User: How can a small helical binder grip a surface that mixes exposed aromatic rings with charged side chains? The target is the minor capsid protein from Enterococcus.

Target sequence: MLVDSVAITLVGPPDKWGKQTELSTLTLNNVRFDVATTSNSSGRNSNINRTSTLFIYPKYCNVVVDDSWLDAKVVHNGHEYTVQSYETLLHPFNRQVFCYEIGVI

Starting binder, 92 residues: SAEAEAAGGGEERERARELFERKFARYMARIERFLEREDPSEVSVLELEAALDILRELLDYFEENFGPDDDEYYREIMSMENEVERRIARLQ

Backbone model:
């Protein structure tokens, strides 16, 4: 699917016991979710990280991705993922965001 | 010369060229990987149109700082733009 939809649930900062409260849930349309393939390893790797990538183009999905998205729950096609990282790709000659690349596991 | 003056001084032109080459390398490589996906149906018209925005921004910067004359970078950007446009046409 070239145009995907996901549900994302942001979490609050951990309290003094380390618990995080689920905040609002957003439905994001016009995004791309690249599922990590299970065939990337030959079965001998003991250190496998299977990171899927969520691509958000603000032109088509008007959100701002920042640290509040870390540890968020992402649901795509009935599978749950946790946001581990994100990168912001700017347009080449200005400070406008072209794309967010969000690592989920 | 007048053309050198329009493109700025030697040091400014060298800095502009270094910046352009870094951006060209980064964004062209990204677009190439995007176009090389094994399943062409995984590429949306929306993402192709976003790629055109980047290509036009590279081209505009090149024209503004170095002129639109025959140059390998200019030809490479135009070639990629044509390929993206052909793909959009096939999806519509």
């Amino acid at each position: 699917m070239l145009v995907d939809s996901v549900a994302i649930t942001l979490v609050g900062p951990p309290d003094k016991w380390g618990k995080q409260t689920e905040l609002s849930t957003l439905t994001l349309n016009n995004v791309r979710f690249d599922v990590a393939t299970t065939s990337n390893s030959s079965g001998r790797n003991s250190n496998i990280n299977r990171t899927s990538t969520l691509f958000i183009y603000p032109k088509y999905c008007n959100v701002v991705v920042d640290d509040s998205w870390l540890d968020a729950k992402v649901v795509h096609n009935g599978h749950e993922y946790t946001v581990q990282s994100y990168e912001t790709l700017l347009h080449p000659f200005n400070r406008q965001v072209f794309c967010y690349e969000i690592g989920v596991i | 010369s007048a053309e050198a003056e329009a493109a700025g001084g030697g040091e400014e032109r060298e800095r502009a060229r270094e910046l352009f080459e870094r951006k060209f390398a980064r964004y062209m490589a990204r677009i190439e990987r995007f176009l090389e996906r094994e399943d062409p149906s995984e590429v949306s018209v929306l993402e192709l149109e976003a790629a055109l925005d980047i290509l036009r921004e590279l081209l505009d910067y090149f024209e503004e700082n170095f002129g639109p004359d025959d140059d390998e970078y200019y030809r490479e950007i135009m070639s990629m733009e044509n390929e993206v446009e052909r793909r959009i046409a096939r999806l519509q």

Advisor: It has to cover nonpolar groups while compensating for the water it strips from polar ones. All structures and binding effects here are computed, not measured. Each mutant is built on the running best, initially the starting binder.

User: Is E47I, in helix 2, an upgrade for binding?

Advisor: No, it's a large predicted downgrade. Isoleucine still touches target R32 and Y57, but glutamate's salt bridge to R32 disappears, as does binder K23's hydrogen bond to target P92. New salt bridges from binder R26 and R30 to target E87 evidently don't compensate.

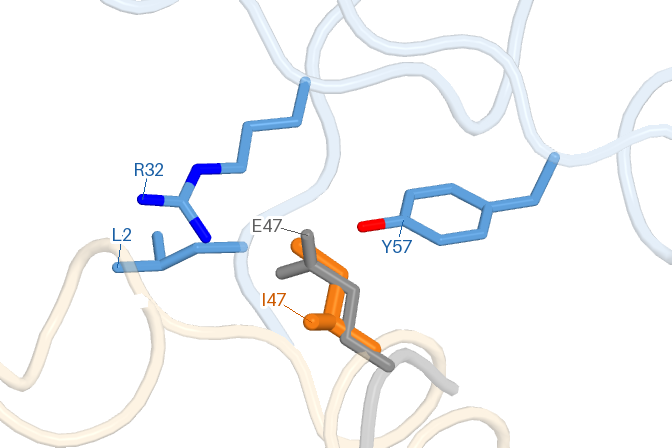
E47I near target L2, R32 and Y57, with the old side chain gray, the new one orange and target residues blue. Each close-up shows one of several predicted models, with close polar atoms joined by dashes; only those that persist from model to model count as bonds in the text.

User: Say whether A50P, in helix 2, raises binding.

Advisor: It doesn't; it lowers predicted binding. Proline keeps alanine's contacts with target Y57 and F98 and adds Y60, but binder L46 loses its backbone hydrogen bond to Y60. Proline, lacking an amide hydrogen, may distort the helix.

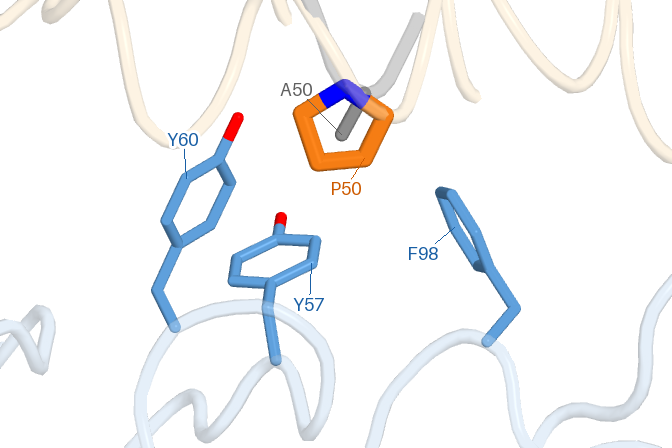
A50P beside target Y57, Y60 and F98.

User: Does the L58I mutant, also in helix 2, bind more tightly?

Advisor: No; predicted binding is much weaker. Leucine rests against target F93, whereas the mutant cannot be placed reliably. Isoleucine branches nearer the backbone, which may spoil the fit.

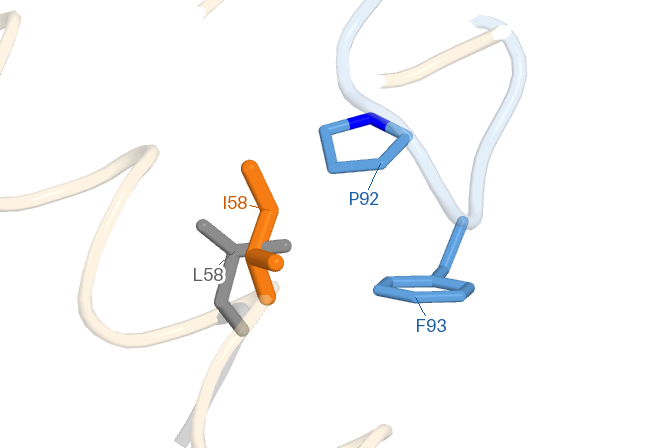
L58I with target P92 and F93.

User: Is K23A, in helix 1, an upgrade?

Advisor: No, it's a predicted downgrade. Alanine still touches target P92 and F93 but cannot make lysine's hydrogen bond to the P92 backbone, a plausible cost.

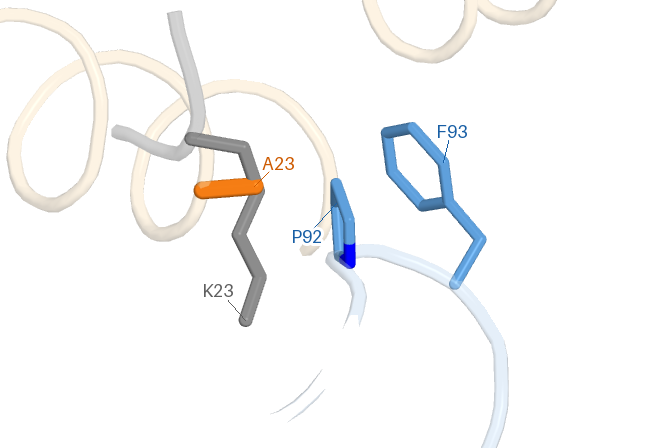
K23A next to target P92 and F93.

User: Does E57T, in helix 2, raise binding?

Advisor: It doesn't; predicted binding drops sharply. Glutamate hydrogen-bonds to target H91 and lies against H91 and P92. The mutant's placement is uncertain, perhaps because threonine is too short to do the same.

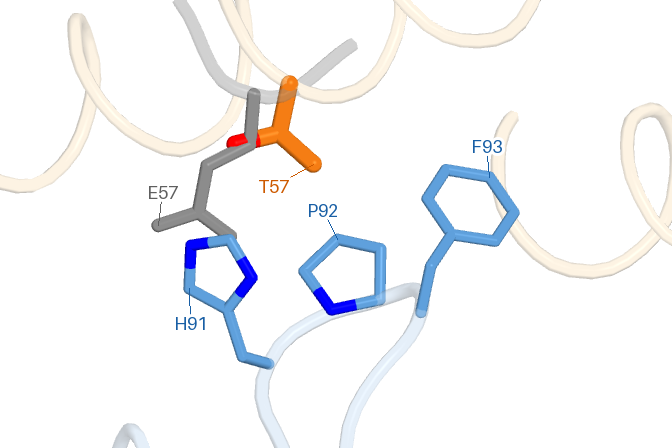
E57T near target H91, P92 and F93.

User: Does the I54Y mutant, in helix 2, bind more tightly?

Advisor: No; modelled binding is far weaker. Isoleucine nestles against target P92 and F98, while the mutant has no dependable binding arrangement. Tyrosine is probably too bulky here.

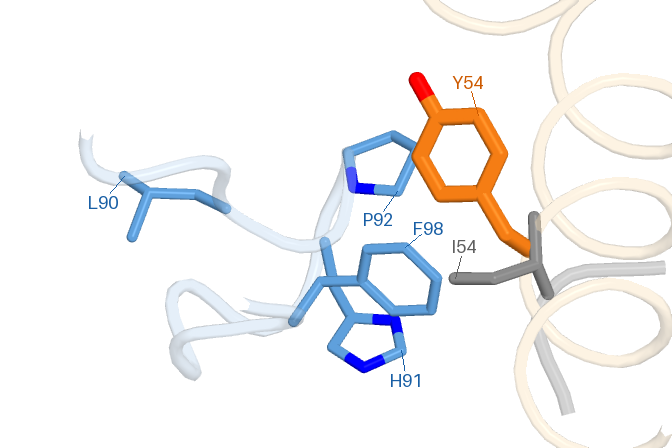
I54Y among target L90, H91, P92 and F98.

User: Are K23R and E47L together an upgrade?

Advisor: No, they're a large predicted downgrade, and the modelled complex is unreliable. Leucine cannot form the salt bridge to target R32, echoing E47I, but arginine could also disturb the contacts with target P92 and F93. Their effects can't be separated.

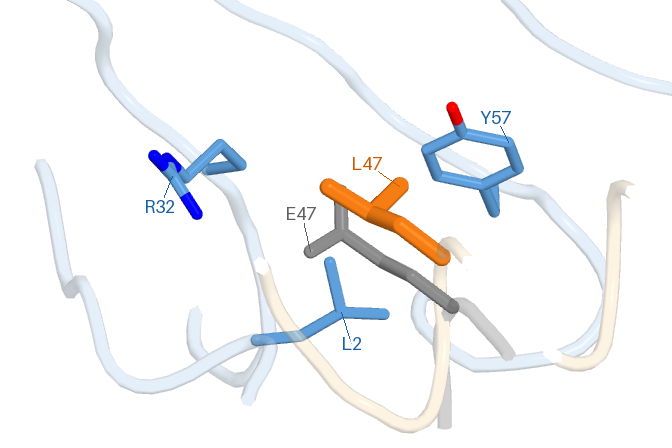
E47L near target L2, R32 and Y57.

User: Say whether L19I with K23T, both in helix 1, raises binding.

Advisor: It doesn't; it greatly lowers predicted binding. Isoleucine only grazes target F93, which leucine sat against. Threonine keeps contact with target P92 and F93 but loses the hydrogen bond to P92. Either change could contribute.

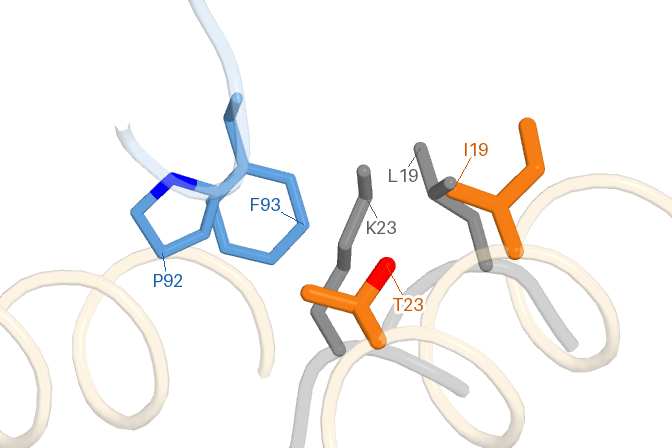
K23T and L19I beside target P92 and F93.

User: Does the mutant with Y27N in helix 1 and D53N in helix 2 bind more tightly?

Advisor: No; predicted binding is much weaker, with no trustworthy placement. Tyrosine covers target L89 and P92 and hydrogen-bonds to the L90 backbone, while aspartate pairs with target K59. Removing the ring, the charge or both may be responsible.

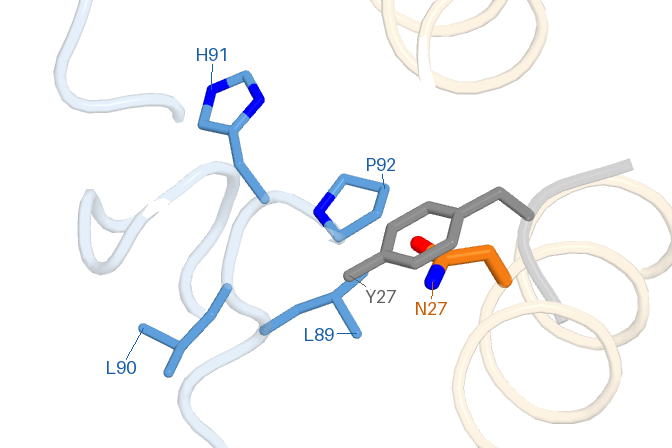
Y27N with target L89, L90, H91 and P92.

User: Is E42L, in the loop between these helices, an upgrade when paired with Y61W in helix 2?

Advisor: No, it's a predicted sideways move. Leucine trades glutamate's faint contact with target R32 for contact with target L2, and tryptophan meets target F93 as tyrosine does. Neither is kept.

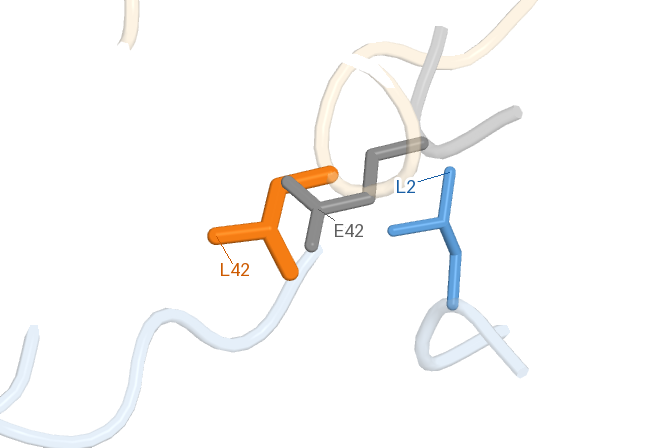
E42L next to target L2.

User: Does P40N, in that loop, raise binding?

Advisor: It doesn't; predicted binding is flat. Neither residue makes lasting contact with the target.

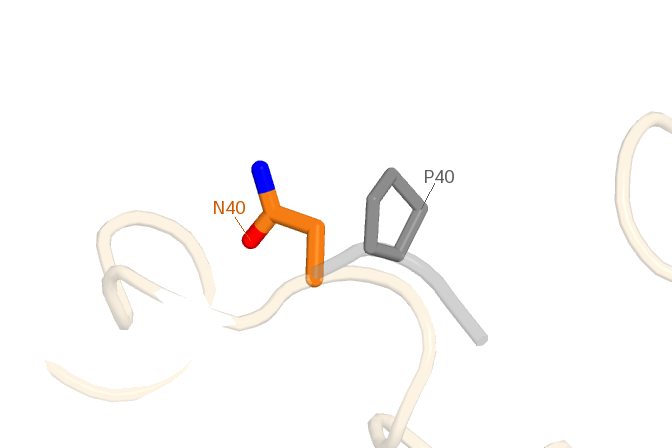
P40N, with no target residue close enough to draw.

User: Does the E42R mutant bind more tightly?

Advisor: Yes, it's predicted to bind more tightly. Where glutamate merely brushed target R32, arginine forms salt bridges with target D4 and D34 and hydrogen-bonds to the F33 backbone, while its own backbone bonds to R32. These gains apparently outweigh sitting near R32's positive charge. This mutant becomes the running best.

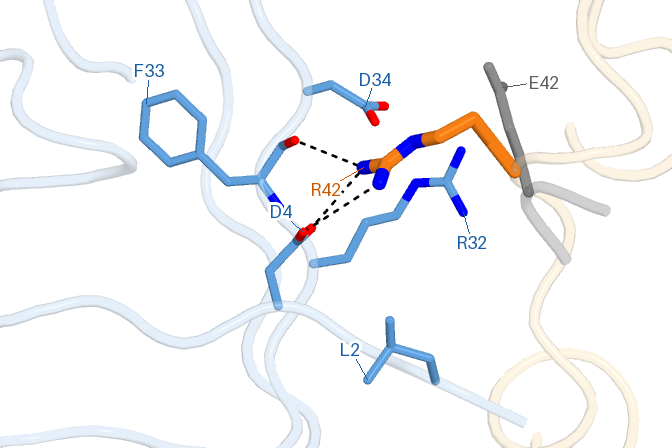
E42R among target L2, D4, R32, F33 and D34.

User: Is E49I, in helix 2, an upgrade over the new running best?

Advisor: No, it's a sideways move in the predictions. Glutamate skims target Y60, and isoleucine only skims K59 and Y60, probably too little contact to matter.

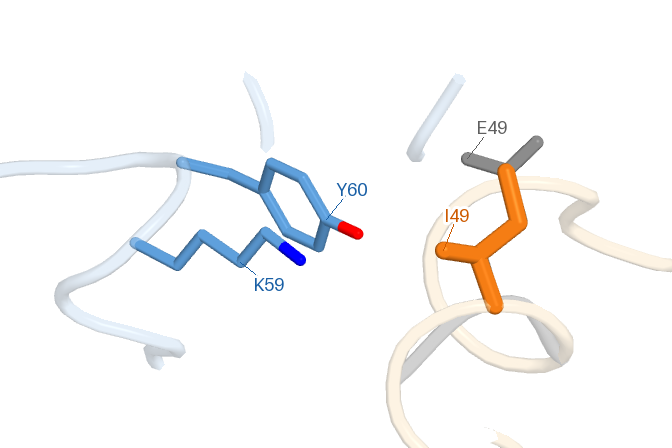
E49I near target K59 and Y60.

User: Say whether V43A in the loop with A51W in helix 2 raises binding.

Advisor: It does, in the predictions. Position 43 merely shifts a faint contact from target M1 to V3. Alanine at 51 has no consistent partner, but tryptophan lies against target F98 and hydrogen-bonds to target Y57, as suits a large ring bearing an NH. Binder R37 and I54 also gain contacts with target F55 and H91, respectively. Tryptophan is the likelier contributor, though it isn't tested alone. Both substitutions join the running best.

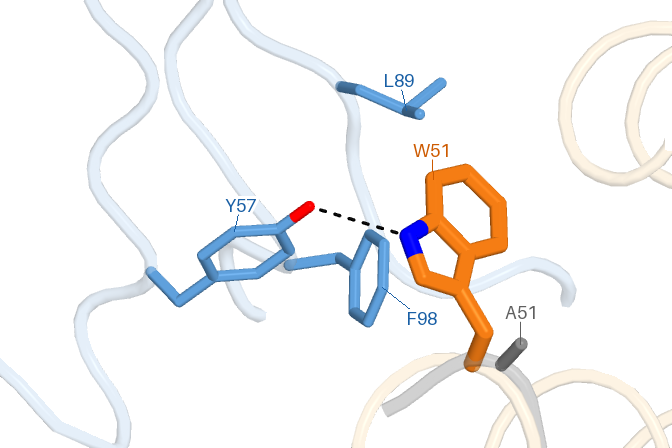
A51W with target Y57, L89 and F98.

User: Does the Y27H mutant bind more tightly than that?

Advisor: No, predicted binding is essentially unchanged. Histidine preserves tyrosine's contacts with target L89 and P92 and its hydrogen bond to L90, suggesting that either polar ring serves. Binder K23 loses its hydrogen bond to P92, so that bond may not always be essential.

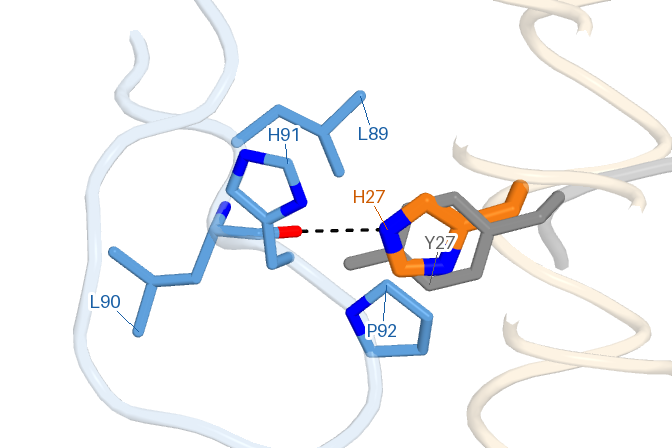
Y27H beside target L89, L90, H91 and P92.

User: Is L19R with F62A, in helix 2, an upgrade?

Advisor: No, it's a predicted sideways move. In this running best, leucine only grazes target F93, and arginine is similarly marginal at P92 and F93. Position 62 stays out of steady contact either way.

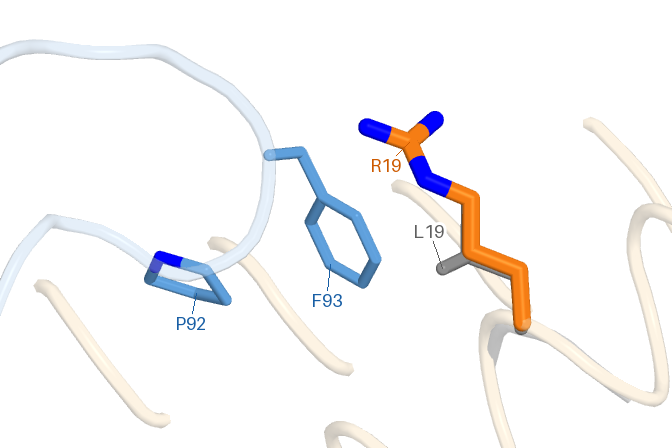
L19R near target P92 and F93.

User: Do A2L and R30H, both in helix 1, raise binding?

Advisor: They don't; computed binding is flat. Binder position 2 has no regular target partner before or after. Histidine gives up arginine's salt bridges to target E87 and E101 and leans on target L89. Those bridges may be worth little, or the new contact may offset them.

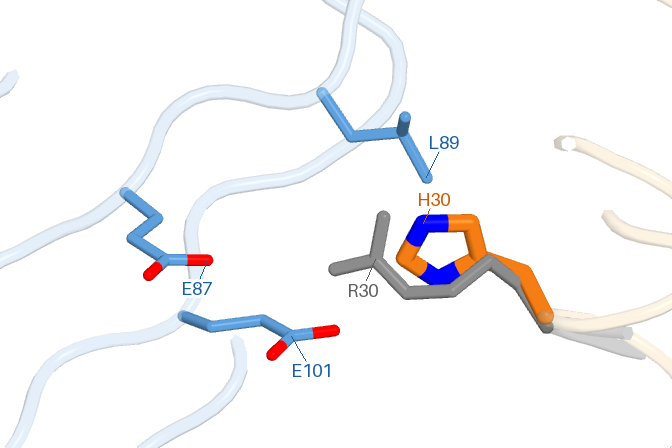
R30H with target E87, L89 and E101.

User: Does the I54L mutant bind more tightly?

Advisor: No, predicted binding is about the same. Leucine keeps target F98 and exchanges H91 for P92. Nearby, binder W51 settles against target Y57, while binder R37 loses its salt bridge to target D34. Unlike tyrosine, a similarly sized aliphatic residue seems to fit.

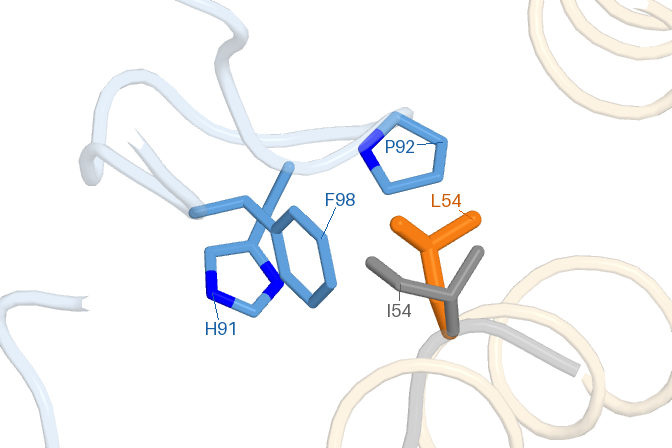
I54L among target H91, P92 and F98.

User: Which design is best overall?

Advisor: The one carrying E42R, V43A and A51W. It is predicted to bind far better than the start, with a confidently modelled interface.

Final binder: SAEAEAAGGGEERERARELFERKFARYMARIERFLEREDPSRASVLELEAWLDILRELLDYFEENFGPDDDEYYREIMSMENEVERRIARLQ

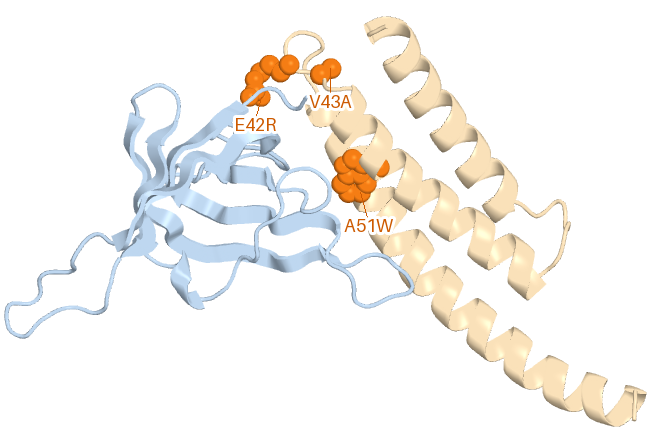
The final complex, with the target pale blue, the binder pale orange and side chains that differ from the start as orange spheres.

User: What does this target want from a binder?

Advisor: The predictions favor close-fitting nonpolar side chains bordered by well-placed charges. Around target H91, P92, F93 and F98, that means binder leucine at 58, isoleucine or leucine at 54 and glutamate at 57, with lysine preferred to alanine at 23. A polar ring at binder 27 suits target L89 and L90. Beside target Y57 and F98, they favor binder alanine at 50 and probably tryptophan at 51.

Among the charges, they favor binder arginine at 42 for target D4 and D34, and glutamate at 47 for target R32. Binder D53 pairs with target K59, though its value isn't isolated.

They disfavor proline at binder 50, tyrosine at 54, threonine at 57, isoleucine at 58 and aliphatic replacements at 47. The changes tried at marginal positions such as 40 and 49 offer no predicted gain.